# Editing a minibinder against a phage tail protein

Target, a phage tail protein or one domain of it: MTPYLTRQGDVVDLIAHRELGDARLCTAILDANPGLAAAGAVLPDGLLIMLPDAAPAPTRTTIRLWGRT

Starting binder, 94 residues: SNYDMDIPIRVFRDDDGKIVAYVFEAENVLPDEVREIVEAAIAEAAALLGGEVDEIIYLGPNDPQPPPPKGVWFFILIEIDGDDVDVTITRYDN

Predicted structure:
């Protein structure tokens, strides 16, 4: 497991997306950190959480709507 | 205006078959121009689910983490860095 220090406005889905490469791994983060779901949908700055080791991700499709440069 | 914000969004069908969007940012924090981007991205994801969005719920720090969606859903990430806007939609099937 890897420690992660939250920043103001972090969201468990976004942490899973950026750090673990798969927003579905939000469930693994919540399972590794009891009580985190009650800390809020939008997290405060300075919360220390444990990120599980990433599991192999199933196939997914990403579409970019915007972002040309 | 120059903004610096990241807005994650879930778009999915609930147990009643309604298309619901959770926006992980409080509504009163979003400038009008950003809200327009949020609504446009949600409409695109709803179209990929085969419909129109029925409900948009804005979640703030006092709202509990919602449970993960079941079935097909879309994760939208809106990244705004000054004048640069990047919007991605990722399809998941839980």
């Amino acid at each position: 497991m890897t420690p992660y220090l939250t920043r103001q406005g972090d969201v468990v889905d976004l942490i899973a997306h950026r750090e673990l490469g798969d927003a579905r791994l939000c469930t693994a983060i919540l399972d590794a950190n009891p009580g985190l779901a009650a800390a809020g949908a939008v997290l405060p700055d300075g919360l220390l959480i444990m990120l599980p080791d990433a599991a192999p991700a199933p196939t997914r499709t990403t579409i970019r709507l915007w972002g040309r440069t | 205006s120059n903004y610096d914000m990241d807005i994650p969004i879930r778009v999915f069908r609930d147990d009643d078959g309604k298309i619901v969007a959770y926006v992980f940012e409080a509504e009163n924090v979003l400038p009008d121009e950003v809200r327009e981007i949020v609504e446009a991205a949600i409409a695109e994801a709803a179209a990929l689910l085969g419909g129109e969005v029925d409900e948009i719920i804005y979640l703030g720090p006092n709202d509990p983490q919602p449970p993960p969606p079941k079935g097909v859903w879309f994760f939208i990430l809106i990244e705004i860095d000054g004048d640069d806007v990047d919007v991605t939609i990722t399809r998941y099937d839980n």

The site had two parts. The binder's sheet and loops covered a largely helical target patch including Asp13, Leu14 and His17, while its fifth strand paired with the target strand running from Thr61 to Trp66.

All structures and outcomes here were computed, not measured. Every edit was made on the binder, starting from the running best.

## Trial 1: glutamine 65 to proline, leucine 77 to tyrosine

Loop residue Gln65 touched target Leu30 and shared a backbone hydrogen bond with Ala37, while Leu77, in strand 4, touched target Leu14. Next to the running best, this variant was predicted to bind worse. Tyr77 kept its contact, but Pro65, lacking an amide hydrogen, lost the bond, and two salt bridges to target Arg18 disappeared. Either edit could have been responsible.

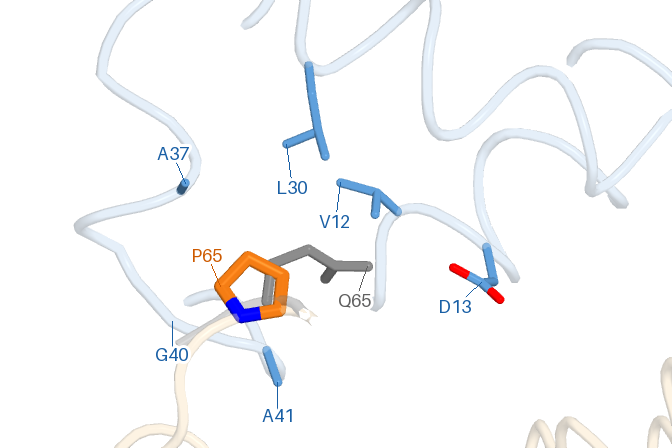
Glutamine 65 to proline near target Leu30 and Ala37, with the old side chain gray, the new one orange and target residues blue. Each close-up shows one of several predicted models, with close polar atoms joined by dashes; some don't hold up in repeat predictions, and the text doesn't count them.

## Trial 2: aspartate 86 to methionine

Asp86, in strand 5, formed a salt bridge with target Arg64. Methionine left predicted binding neither tighter nor looser. It leaned against target Trp66 instead, perhaps an even trade of charge pairing for hydrophobic contact.

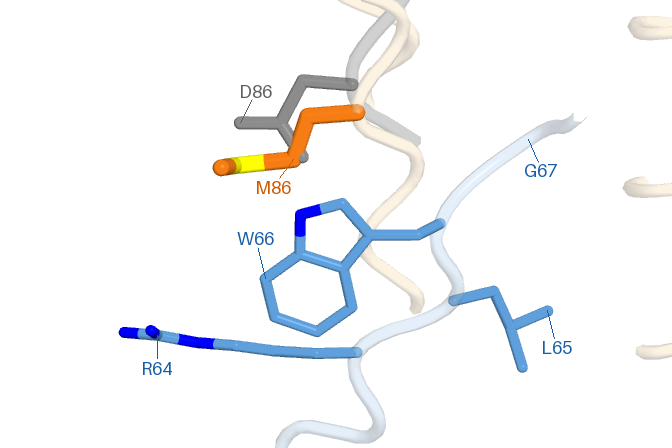
Aspartate 86 to methionine, with target Arg64 and Trp66.

## Trial 3: arginine 10 to glutamate, arginine 91 to tyrosine

Arg10, in strand 1, formed a salt bridge with target Asp13, and Arg91, in strand 5, paired backbones with target Thr61. The model indicated impaired binding. Tyr91 preserved the pairing, whereas Glu10 put a negative charge beside Asp13. Repulsion was a plausible cause, though neither edit was tested alone.

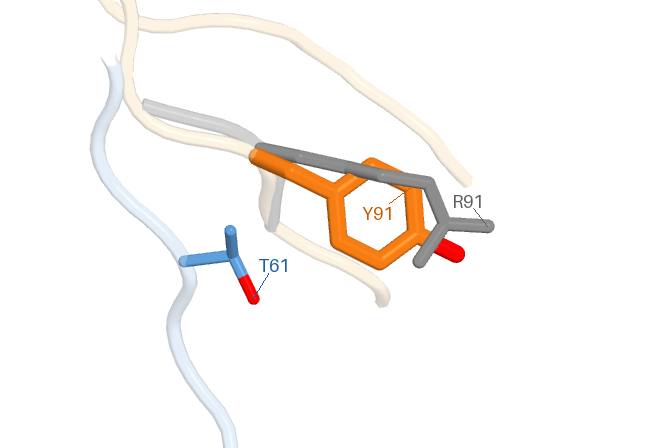
Arginine 91 to tyrosine, with target Thr61.

## Trial 4: arginine 10 to phenylalanine

This time Arg10, the partner of target Asp13, changed alone. The variant was predicted to bind far worse than the running best and could not be placed reliably on the target. Together with trial 3, that suggested the positive charge mattered.

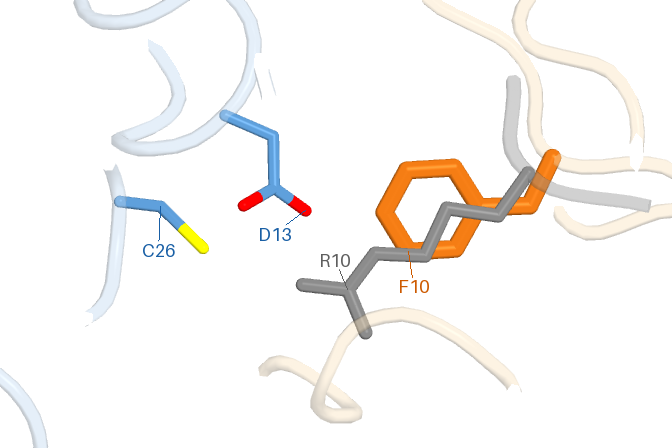
Arginine 10 to phenylalanine, with target Asp13 and Cys26.

## Trial 5: phenylalanine 75 to tryptophan

Phe75, in strand 4, sat against target Asp13, Leu14, His17 and Ala23. Tryptophan made a tighter binder in the prediction and was carried forward. It gave up Leu14 but hydrogen-bonded to Asp13, probably benefiting from a ring NH that phenylalanine lacks. Binder Tyr92 also gained a hydrogen bond to target Asp22.

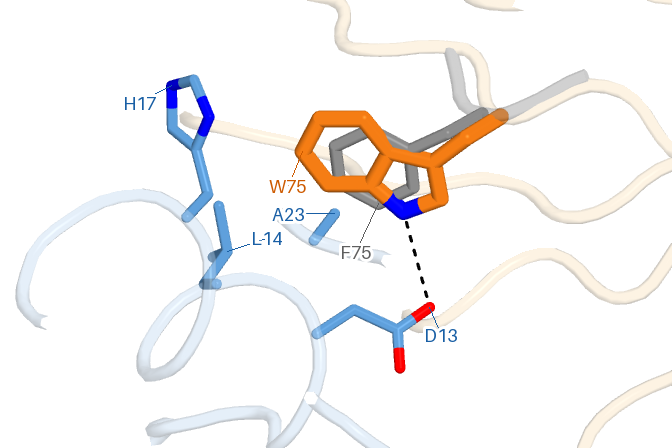
Phenylalanine 75 to tryptophan, with target Asp13, His17 and Ala23.

## Trial 6: proline 66 to isoleucine

Loop residue Pro66 only grazed target Ala41. Modelled binding was essentially unaltered. Ile66 found no lasting contact, suggesting that this side chain contributed little.

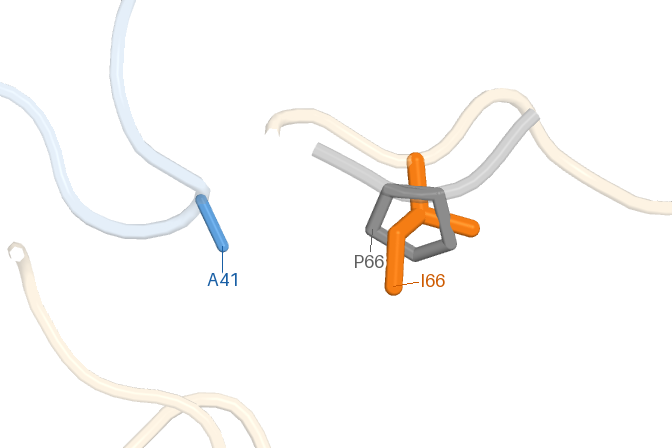
Proline 66 to isoleucine, with target Ala41.

## Trial 7: isoleucine 89 to valine

Ile89, in strand 5, paired backbones with target Ile63 and touched target Leu65. The variant was predicted to bind about as well as the running best. Valine, also branched and suited to strands, kept both interactions, so the extra carbon seemed dispensable.

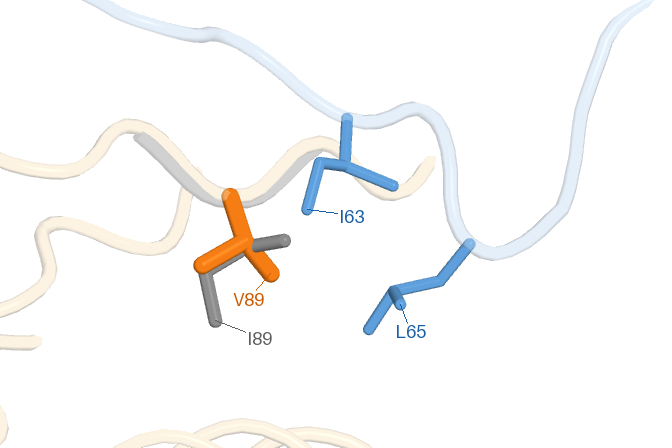
Isoleucine 89 to valine, with target Ile63 and Leu65.

## Trial 8: glutamine 65 to leucine

Gln65 lay against target Leu30 and Ala37. Leucine made the binder neither tighter nor looser in the model. It kept the backbone bond and also reached target Val12 and Ala41, but extra hydrophobic contact alone was apparently not enough.

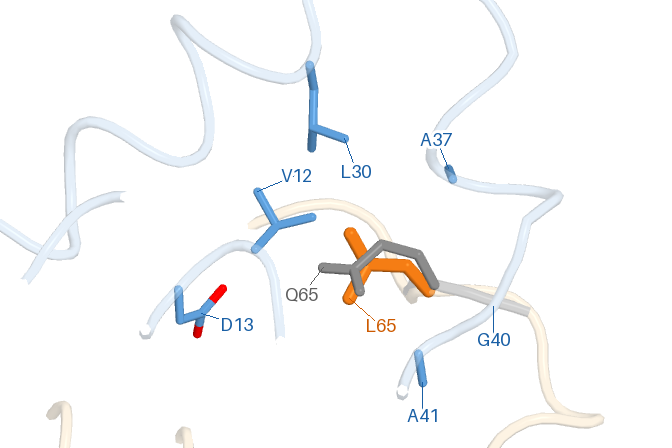
Glutamine 65 to leucine, with target Val12, Leu30 and Ala37.

## Trial 9: tryptophan 75 to phenylalanine, arginine 91 to glutamate

Trp75 hydrogen-bonded to target Asp13, and Arg91 paired backbones with target Thr61. The prediction was for impaired binding. Both bonds vanished, although Glu91 gained a salt bridge with target Arg60. Undoing trial 5 probably contributed, while the effect of Glu91 remained unresolved.

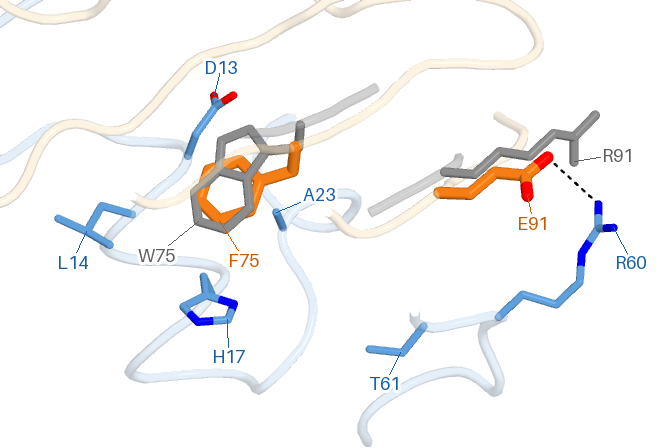
Tryptophan 75 to phenylalanine and arginine 91 to glutamate, with target Asp13, Arg60 and Thr61.

## Trial 10: glutamine 65 to tyrosine

Gln65 still touched target Leu30 and bonded to the backbone of Ala37. Next to the running best, the tyrosine variant was predicted to bind better, and it was kept. Tyr65 retained those contacts, added target Val12 and Ala41, and reached Asp13 with a hydrogen bond. Since leucine had supplied similar hydrophobic contacts without benefit, reaching Asp13 was the likely difference.

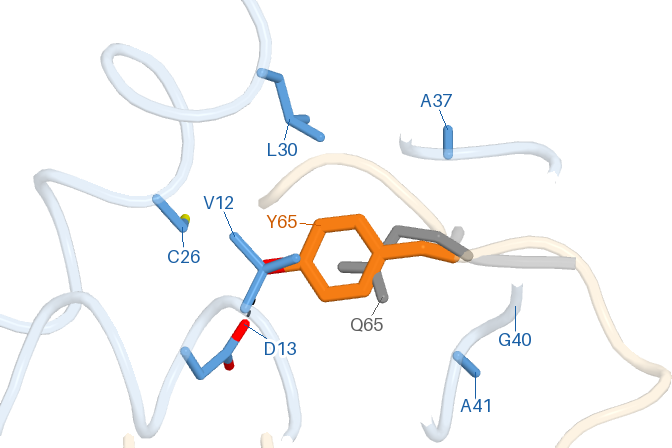
Glutamine 65 to tyrosine, with target Val12, Asp13 and Ala37.

## Trial 11: leucine 77 to lysine, valine 85 to aspartate

Leu77 rested on target His17, and Val85, in strand 5, on target Trp66. The pair made a far looser binder in the prediction, with no dependable placement. Putting charges into hydrophobic contacts may have been costly, but the two effects could not be separated.

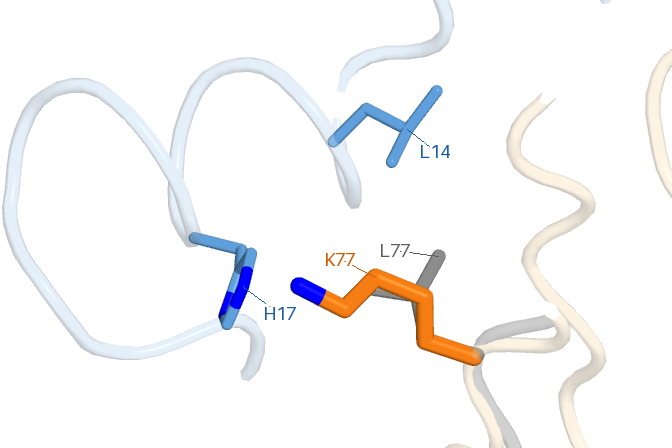
Leucine 77 to lysine, overlaid on the earlier design's pose, with target Leu14 and His17.

## Trial 12: glutamate 25 to isoleucine, proline 68 to leucine

Both sat in loops, Glu25 brushing target Val42 and Pro68 contacting target Cys26 and Thr27. The model indicated improved binding, and both edits were carried forward. Ile25 stayed marginal, Leu68 added target Arg24, and binder Tyr65 gained a hydrogen bond to the backbone of target Asp13. The broader contact may have helped, though neither edit could be credited alone.

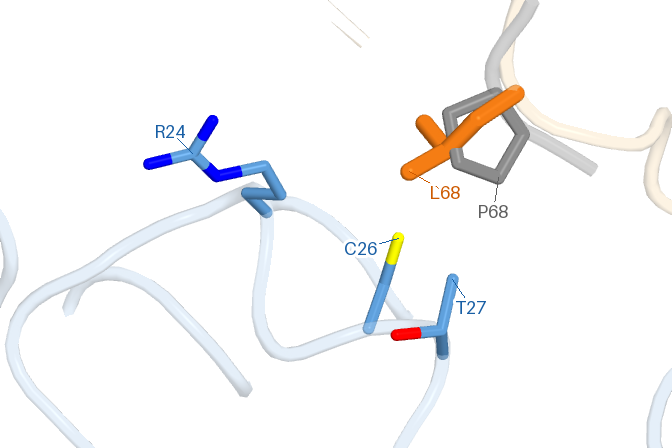
Proline 68 to leucine, with target Arg24, Cys26 and Thr27.

## Trial 13: proline 64 to leucine

Loop residue Pro64 skimmed target Ala37, Gly40 and Ala41. Predicted binding roughly matched the running best. Leu64 met target Ala38, but binder Tyr92 lost its hydrogen bond to target Ala23, possibly cancelling any gain.

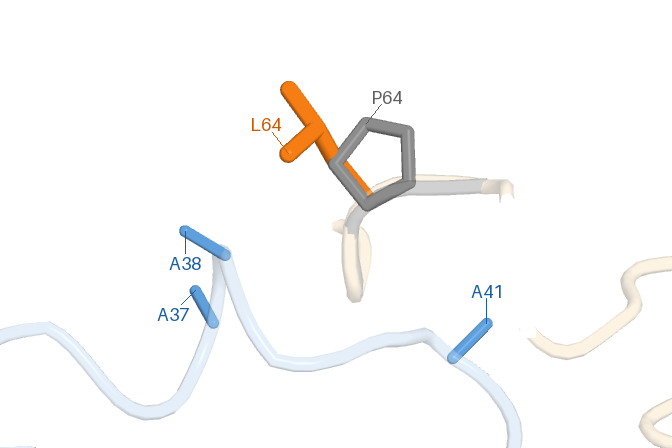
Proline 64 to leucine, with target Ala37, Ala38 and Ala41.

## Trial 14: proline 61 to aspartate

Pro61, in the same loop, rested on target Val42. Aspartate left computed binding neither tighter nor looser. It made only glancing contacts, for which a new backbone bond between binder Gly60 and target Val42 may have compensated.

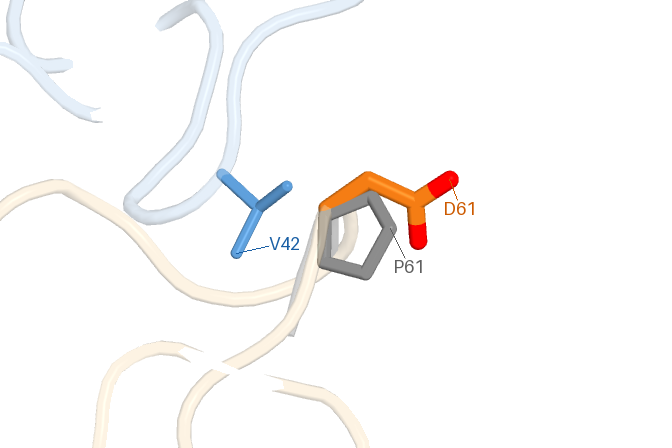
Proline 61 to aspartate, with target Val42.

## Trial 15: tryptophan 75 to serine

Trp75 bonded to target Asp13 and covered His17 and Ala23. Modelled binding was severely impaired. Ser75 scarcely reached Ala23 and lost the other contacts. Although serine can donate a hydrogen bond, it was presumably too short to do so here or to fill the space.

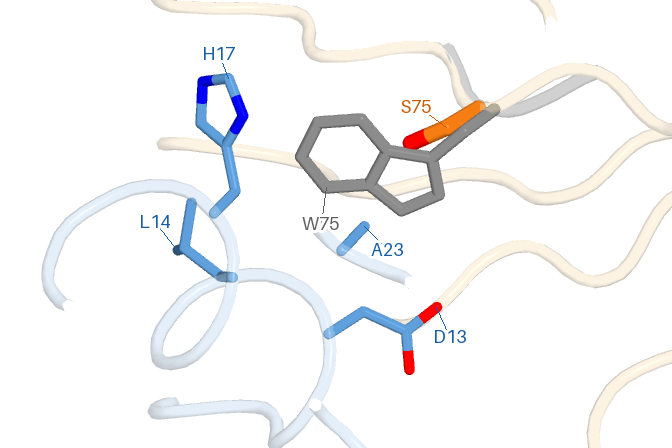
Tryptophan 75 to serine, with target Asp13, His17 and Ala23.

## Trial 16: proline 61 to valine

Pro61 again started against target Val42. The variant was expected to bind about as well as the running best. Valine kept that contact, and the backbone bond from binder Gly60 appeared as in trial 14. The position seemed tolerant of quite different side chains.

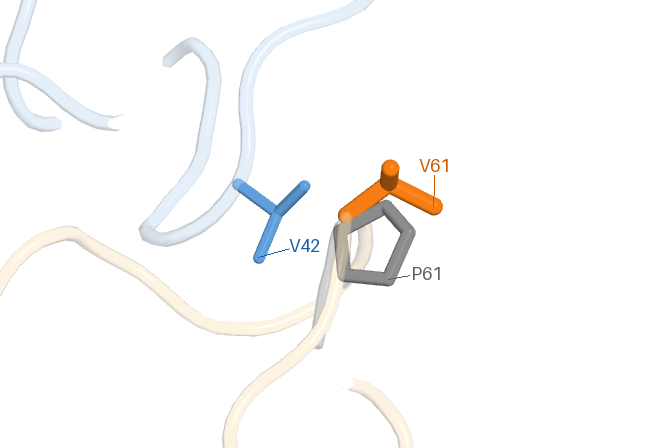
Proline 61 to valine, with target Val42.

## Trial 17: valine 53 to proline, asparagine 62 to aspartate

Neither loop residue had a persistent target contact. The edits made predicted binding neither tighter nor looser. The replacements did not engage the target either, which probably explained the result.

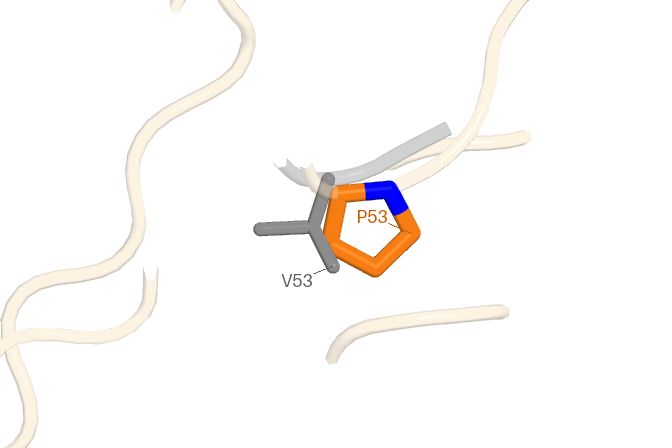
Valine 53 to proline, with no target residue close enough to draw.

## What the predictions favored

The overall best design came from trial 12: SNYDMDIPIRVFRDDDGKIVAYVFIAENVLPDEVREIVEAAIAEAAALLGGEVDEIIYLGPNDPYPPLPKGVWFWILIEIDGDDVDVTITRYDN

It combined glutamate 25 to isoleucine, glutamine 65 to tyrosine, proline 68 to leucine and phenylalanine 75 to tryptophan. It was predicted to bind far better than the start, with a confidently modelled interface.

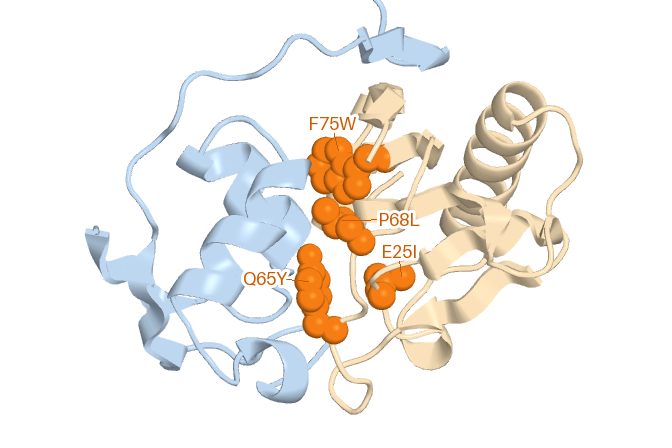
The final complex, with the target pale blue, the binder pale orange and side chains that differ from the start as orange spheres.

Above all, the predictions favored surrounding target Asp13 with a positive charge at binder position 10 and large aromatic hydrogen-bond donors, tyrosine at 65 and tryptophan at 75. Leucine at 68, against target Arg24, Cys26 and Thr27, was favored in combination with isoleucine at 25.

At the other part of the site, the best design kept its backbone pairing through binder positions 87, 89 and 91, with hydrophobic side chains against target Leu65 and Trp66. Binder positions 53, 61, 62, 64, 66, 86 and 89 tolerated the replacements tried, without predicted gain.

The predictions argued against removing the binder's Arg10 or shrinking its Trp75. On the less direct evidence of paired edits, they also discouraged proline at binder position 65 and charges at 77 and 85.